Q: The target is a putative quinol monooxygenase from Mangrovibacterium, with this sequence: MINVIATFAVLKEQTDCFLELAEELVNETVKEAGCIEYELIRDQDSRSVFIMVEKWESKEHLDSHSNSDHFRRIIPQISKLVEQEITVRVCNKVF

The starting minibinder is: GEEDITPEEKEKVDAVFAEVDEEEFTAESLNPASIDEKYAEFEDVDNPKEVADYFKYKADKYLEEKPSGGIYKYLFLMNLAFAILRRNQ

Predicted starting complex, target first:
């Protein structure tokens, strides 16, 4: 089981556009084999900061997600809406 | 400051693209530590905006030419552009 945290610091003027793209990404991703969780959450205080909280059955499933048509189509569009690095932390559950 | 990317700065960017082209990239390649490590090579560039713009231009071309398997490489290169622009004052 692989836990992933991806962080997006979105340009304040672009949050509606970001949310439209992210919703499409979530809707397609939850259909993928091995997708256990794929949820977007929003920082309560920094309202332009969003986090994708992901859980995958295996590294192979995560790799397949990265090669999916929806990921490859949507992520470049999202990358033009952020003001900082899109960071990804691939994690293992500790407890 | 300077208004154009220097040949030395171009060469540094092109070298990163050559390295990226030869390696496999995964979600782990976007870990902040990986970005920080490569960013260190660009801490002292004279023209950070122009360097970041050149990175972005080449990253877009890279994705157009290598659509299969290129998305994490594209994101890594875009992340370097953001780091150079934001961390070099």
């Amino acid at each position: 089981m692989i836990n992933v945290i991806a962080t997006f610091a979105v340009l304040k003027e672009q949050t509606d556009c970001f949310l439209e793209l992210a919703e499409e990404l979530v809707n397609e991703t939850v259909k993928e084999a091995g997708c256990i969780e794929y949820e977007l959450i929003r920082d309560q205080d920094s309202r332009s900061v969003f986090i994708m909280v992901e859980k995958w059955e295996s590294k192979e499933h995560l790799d397949s997600h990265s090669n999916s048509d929806h990921f490859r189509r949507i992520i470049p569009q999202i990358s033009k809406l952020v003001e900082q690095e899109i960071t990804v932390r691939v994690c293992n559950k500790v407890f | 400051g300077e208004e154009d990317i220097t040949p030395e700065e171009k060469e540094k960017v092109d070298a990163v693209f050559a390295e990226v082209d030869e390696e496999e990239f995964t979600a782990e390649s976007l870990n902040p530590a990986s970005i920080d490590e490569k960013y260190a090579e660009f801490e002292d560039v004279d023209n950070p905006k122009e360097v970041a713009d050149y990175f972005k231009y080449k990253a877009d071309k890279y994705l157009e030419e290598k659509p299969s398997g290129g998305i994490y490489k594209y994101l890594f290169l875009m992340n370097l552009a953001f780091a150079i622009l934001r961390r070099n004052q």

A: All structures and effects discussed here come from computation, not from experiment.

Q: What does Ala27Arg do to the binder?

A: This mutant is predicted to bind much more weakly than the start. The loop alanine only grazes target Leu62, Val88 and Val90. Arginine packs against Leu62 and Val90 and forms a salt bridge with target Asp63, but lies near the like charge of target Lys59. Binder Leu30 and Asn31 lose their backbone hydrogen bonds to target Val88, suggesting that arginine displaces the loop.

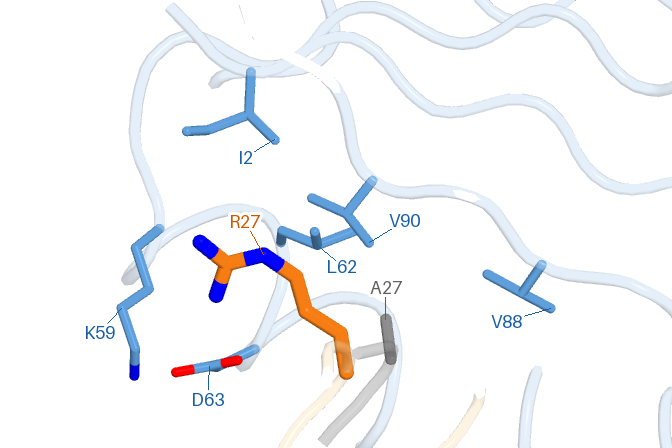
Ala27Arg, with the old side chain gray, the new one orange and target residues, including Lys59, Leu62 and Asp63, blue. Each close-up shows one of several predicted models, with close polar atoms joined by dashes; the text follows the consensus of the predictions, so the two can differ.

Q: What about Leu75Met, in helix 4?

A: It is predicted to bind more tightly and becomes the best design so far. Leucine rests against target Ile75, while methionine also reaches target Phe71 and Ile86, so a longer, flexible chain probably fits this hydrophobic patch better. Elsewhere, binder Glu28 gains a salt bridge with target Lys59, and binder Tyr74 loses its hydrogen bond to target Ser79.

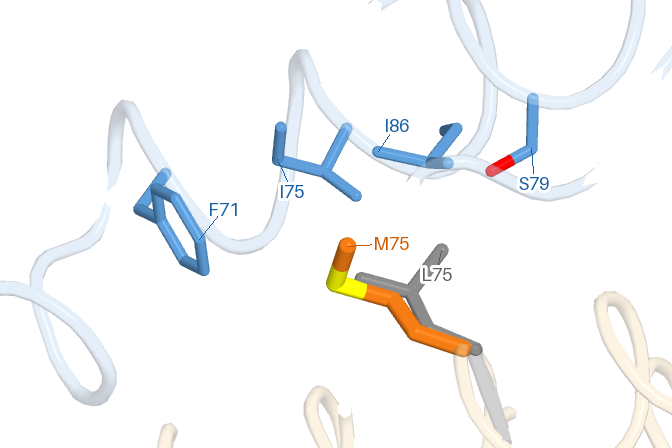
Leu75Met with target Phe71, Ile75, Ser79 and Ile86.

Q: And adding Gly70Ser?

A: Tighter binding is predicted, so Ser70 is carried forward with Met75. The loop glycine has no steady target contact, and serine only brushes target Arg72. That hardly explains the gain, though serine may make the loop less flexible.

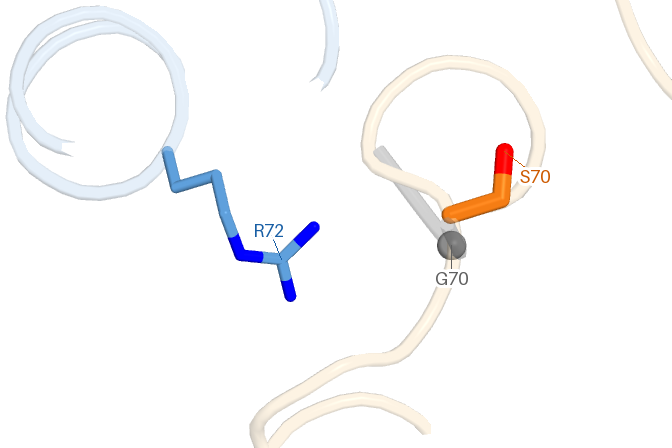
Gly70Ser beside target Arg72.

Q: How does Glu2Pro fare?

A: Predicted binding is about the same, and Glu2 stays. Neither residue makes steady contact with the target from this loop at the binder's N-terminus.

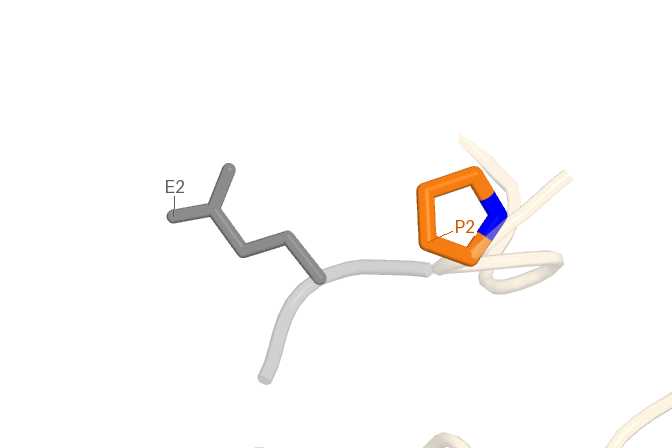
Glu2Pro, with the old binder laid onto the new pose and no target residue near enough to draw.

Q: What happens with Ala83Lys?

A: The mutant is predicted to bind about as tightly and is not kept. In helix 4, alanine's packing against target Glu85 gives way to a salt bridge from lysine. Binder Leu30 and Asn31 lose their backbone hydrogen bonds to target Val88, which may cancel any benefit.

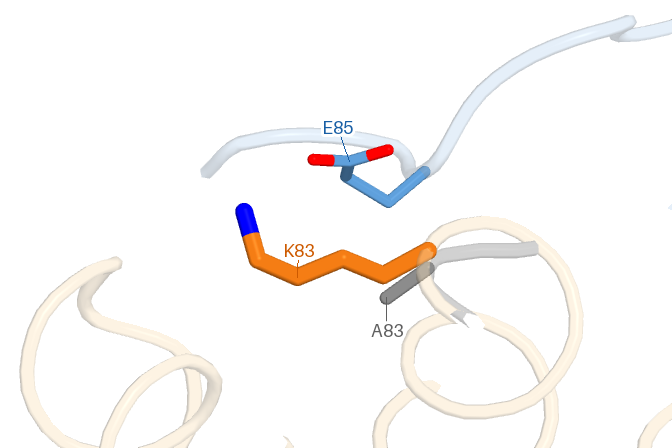
Ala83Lys next to target Glu85.

Q: What does the charge reversal Glu28Lys do?

A: It leaves predicted binding essentially unchanged, so Glu28 remains. This loop position loses its salt bridge with target Lys59 but still lies against target Val90. The salt bridge seems to contribute little, as is common where water competes for the charges.

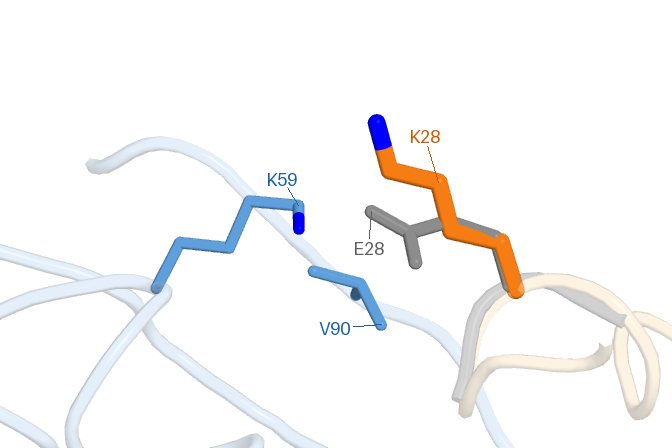
Glu28Lys with target Lys59 and Val90.

Q: And Leu30Glu, in the same loop?

A: Much weaker binding is predicted. Leucine packs against target Val88 and shares a backbone hydrogen bond with it. Glutamate keeps the packing but loses the bond, and binder Ala83 leaves target Glu85. A charge is probably costly against valine's nonpolar side chain.

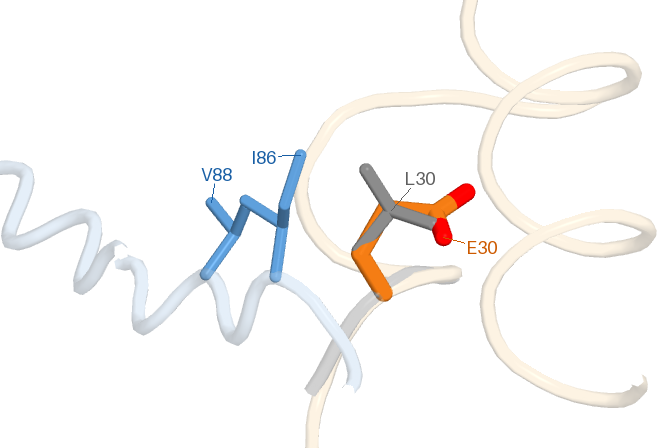
Leu30Glu with target Ile86 and Val88.

Q: How about Ile71Met, in helix 4?

A: No real change in binding is predicted, and isoleucine stays. Both side chains touch target Phe71, Arg72, Ile75 and Pro76, so either seems to suit this surface. Target Phe71 meanwhile trades a contact with binder Tyr72 for one with binder Met75.

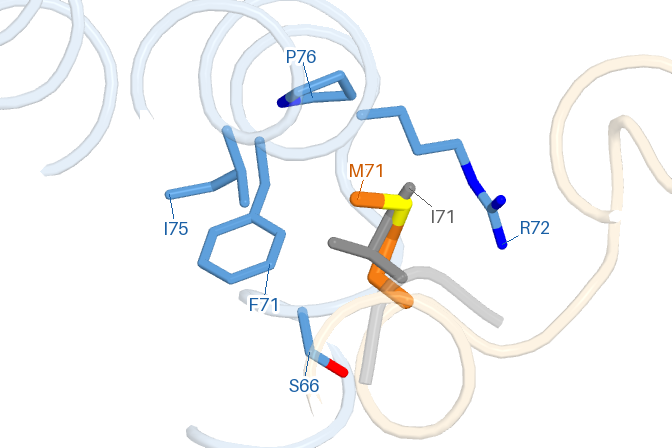
Ile71Met among target Phe71, Arg72, Ile75 and Pro76.

Q: What does Leu30Tyr give?

A: It is predicted to bind far more weakly than the best design so far. Tyrosine still meets target Val88 and adds a hydrogen bond to the backbone of target Ile86. However, binder positions 30 and 31 lose their backbone bonds to Val88, and binder Pro32 leaves target Thr87. The ring may be too bulky for the loop to lie close.

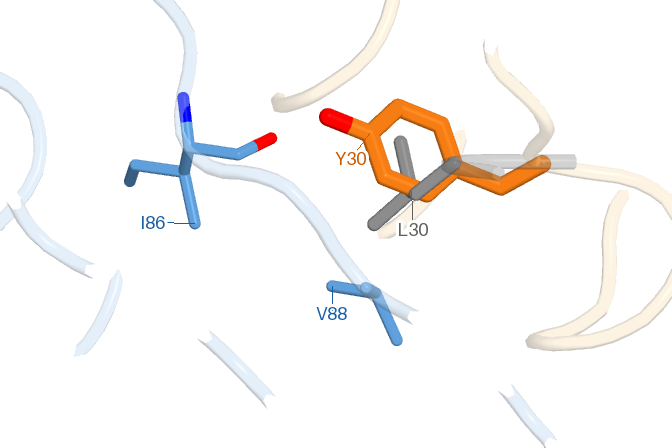
Leu30Tyr beside target Ile86 and Val88.

Q: And Ala27Pro?

A: This mutant is predicted to bind more tightly, so Pro27 joins Ser70 and Met75 in the best design so far. Proline packs against target Val88 and Val90, which alanine only skims. Binder Pro32 also gains contact with target Glu85, and binder Met78 with target Ser79. The compact, rigid ring probably seats the loop well enough to offset the loss of binder Glu28's contacts and binder Leu30's backbone hydrogen bond.

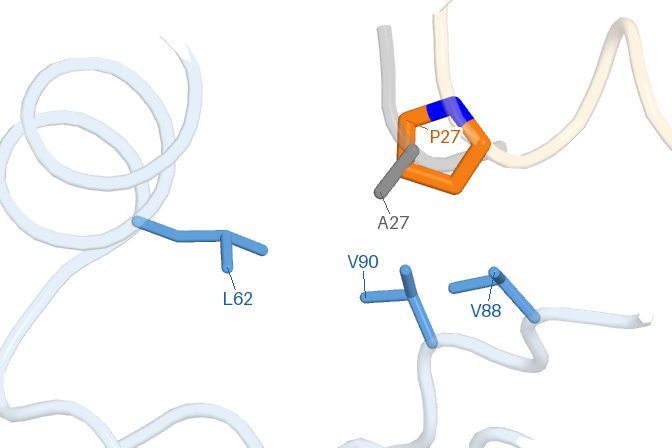
Ala27Pro with target Leu62, Val88 and Val90.

Q: What is the effect of Phe82Lys, in helix 4?

A: The prediction is much weaker binding. Phenylalanine covers the target loop from Val82 to Glu85. Lysine hydrogen-bonds to the backbone of target Ser79 and Val82 but packs only against Val82 and Gln84, apparently a poor trade for the broad ring. Binder Pro27 also loses its packing on target Val88 and Val90, as does binder Pro32 on target Glu85.

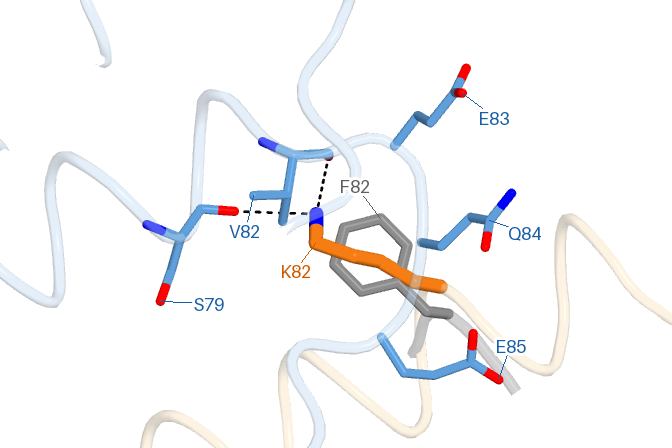
Phe82Lys with target Ser79 and the loop from Val82 to Glu85.

Q: What about Arg86Gln, one turn further along?

A: It is predicted to bind much more weakly. Arginine forms a salt bridge with target Glu85, whereas glutamine hydrogen-bonds to the backbone of target Glu83 and leans on target Gln84. This acidic loop seems to favor a positive partner here, though the same Pro27 and Pro32 contacts are lost too.

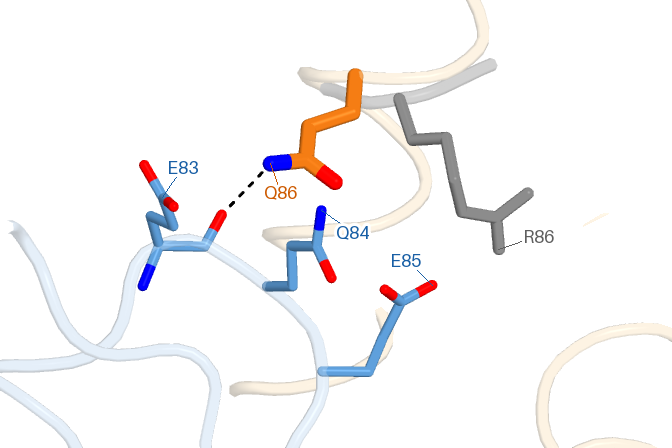
Arg86Gln with target Glu83, Gln84 and Glu85.

Q: How does Leu30Gln compare?

A: Binding is predicted to be far weaker. Glutamine keeps leucine's contact with target Val88, and binder positions 30 and 31 even regain their backbone hydrogen bonds to it, but binder Pro27 slips off the target valines. Together with glutamate and tyrosine, this suggests the position needs a moderately sized, wholly nonpolar side chain more than it needs those bonds.

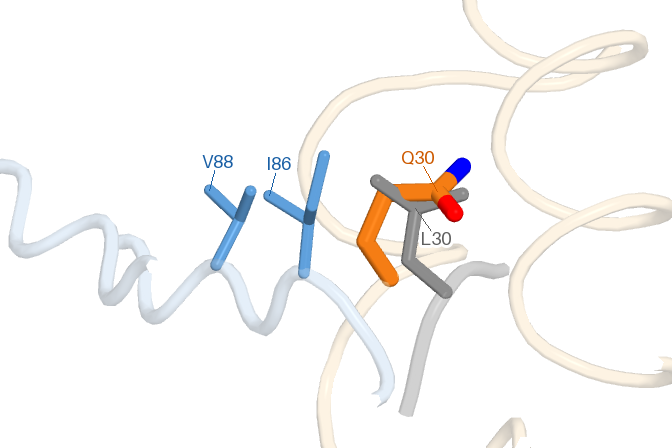
Leu30Gln near target Ile86 and Val88.

Q: And Met78Leu, in helix 4?

A: This mutant is predicted to bind much more weakly. Methionine rests on target Ser79, which the shorter, branched leucine scarcely reaches, and the Pro27 and Pro32 contacts shift again. Reach may matter, but so small a local change does not fully explain so large an effect.

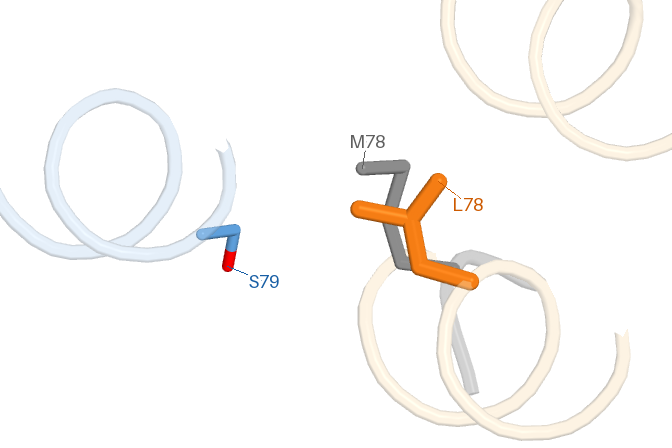
Met78Leu beside target Ser79.

Q: What happens with Phe82Ile?

A: It is predicted to bind more weakly, though the loss is smaller than with lysine. Isoleucine keeps the ring's contacts with target Gln84 and Glu85 but not those with target Val82 and Glu83. Both nonpolar character and breadth appear to count.

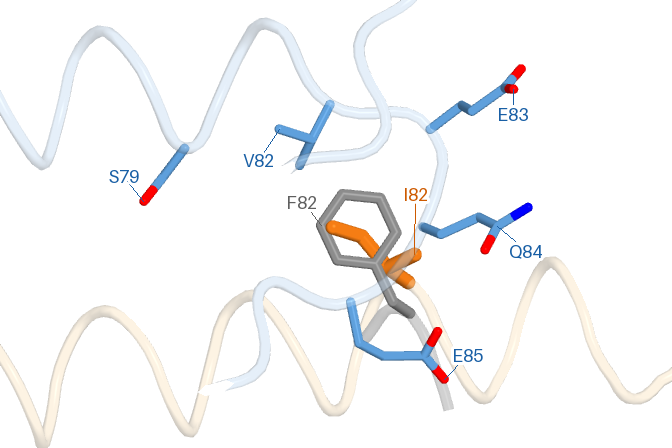
Phe82Ile with target Val82, Glu83, Gln84 and Glu85.

Q: What does Tyr74Phe do?

A: Much weaker binding is predicted. Both rings pack from helix 4 against target Pro76, and phenylalanine also touches target Ser79. Tyrosine's hydroxyl has no steady hydrogen bond to the target in the best design so far, so the local contacts leave the result unexplained. Further away, the same Pro27 and Pro32 contacts are lost.

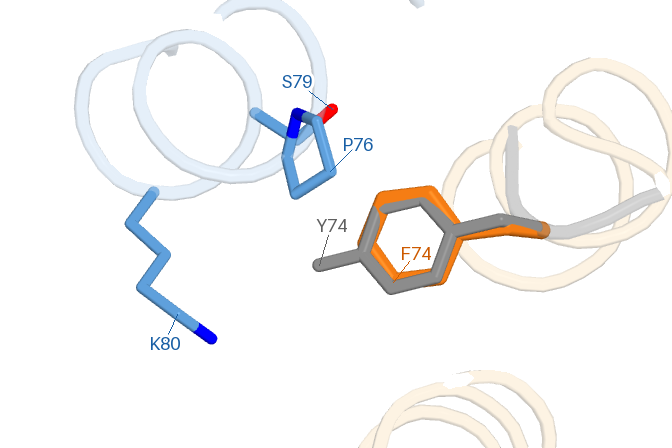
Tyr74Phe with target Pro76, Ser79 and Lys80.

Q: And Met75Leu, which restores the starting residue?

A: The reversion is predicted to bind far more weakly. Methionine spans target Ile75 and Ile86, while leucine reaches only Ile75, which supports the idea that length matters here. Binder Pro27 again loses the target valines, and binder Pro32 loses target Glu85. Because that shift accompanies such different mutations, it may reflect an easily disturbed loop rather than a specific effect of each.

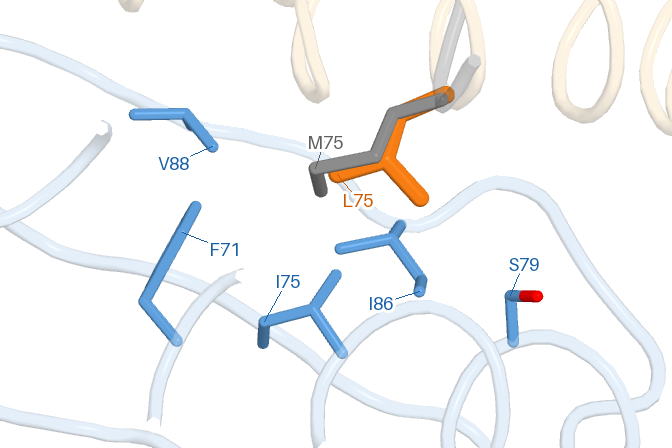
Met75Leu among target Phe71, Ile75 and Ile86.

Q: Which design is best overall?

A: Ala27Pro/Gly70Ser/Leu75Met is predicted to bind much more tightly than the start, and its interface is modelled with confidence. Its sequence is: GEEDITPEEKEKVDAVFAEVDEEEFTPESLNPASIDEKYAEFEDVDNPKEVADYFKYKADKYLEEKPSGSIYKYMFLMNLAFAILRRNQ

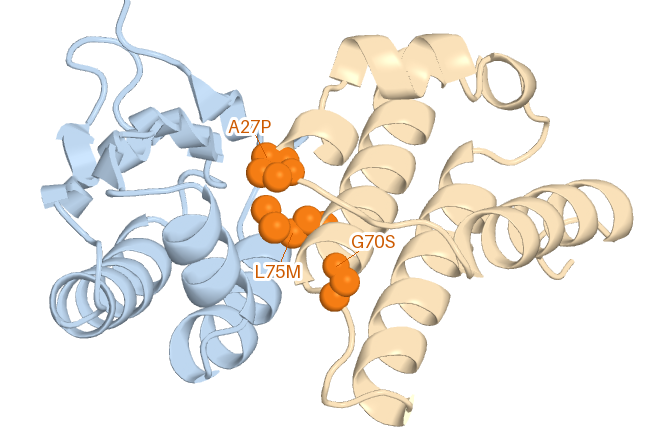
The final complex, with the target pale blue, the binder pale orange and the Ala27Pro/Gly70Ser/Leu75Met side chains as orange spheres.

Q: What does this target want from a binder?

A: The predictions favor close, largely nonpolar packing from helix 4 and the loop around position 30. On the helix, they favor isoleucine or methionine at 71 against target Phe71 and Ile75, tyrosine at 74 on target Pro76, and methionines at 75 and 78 reaching target Ile86 and Ser79. Position 82 does best with a broad ring across target Val82 to Glu85, and 86 with arginine paired to target Glu85. In the binder loop, they favor proline at 27 against target Val88 and Val90, and leucine at 30 against Val88. Serine is preferred to glycine at 70, for unclear reasons. Binder Asp60 pairs with target Lys80 and binder Asn79 hydrogen-bonds to the backbone of target Ile86, though no mutant tests either.

The predictions argue against arginine at binder position 27, polar or bulky residues at 30, phenylalanine at 74, leucine at 75 or 78, lysine or isoleucine at 82, and glutamine at 86. They do not favor adding a salt bridge or hydrogen bond at the cost of the existing fit.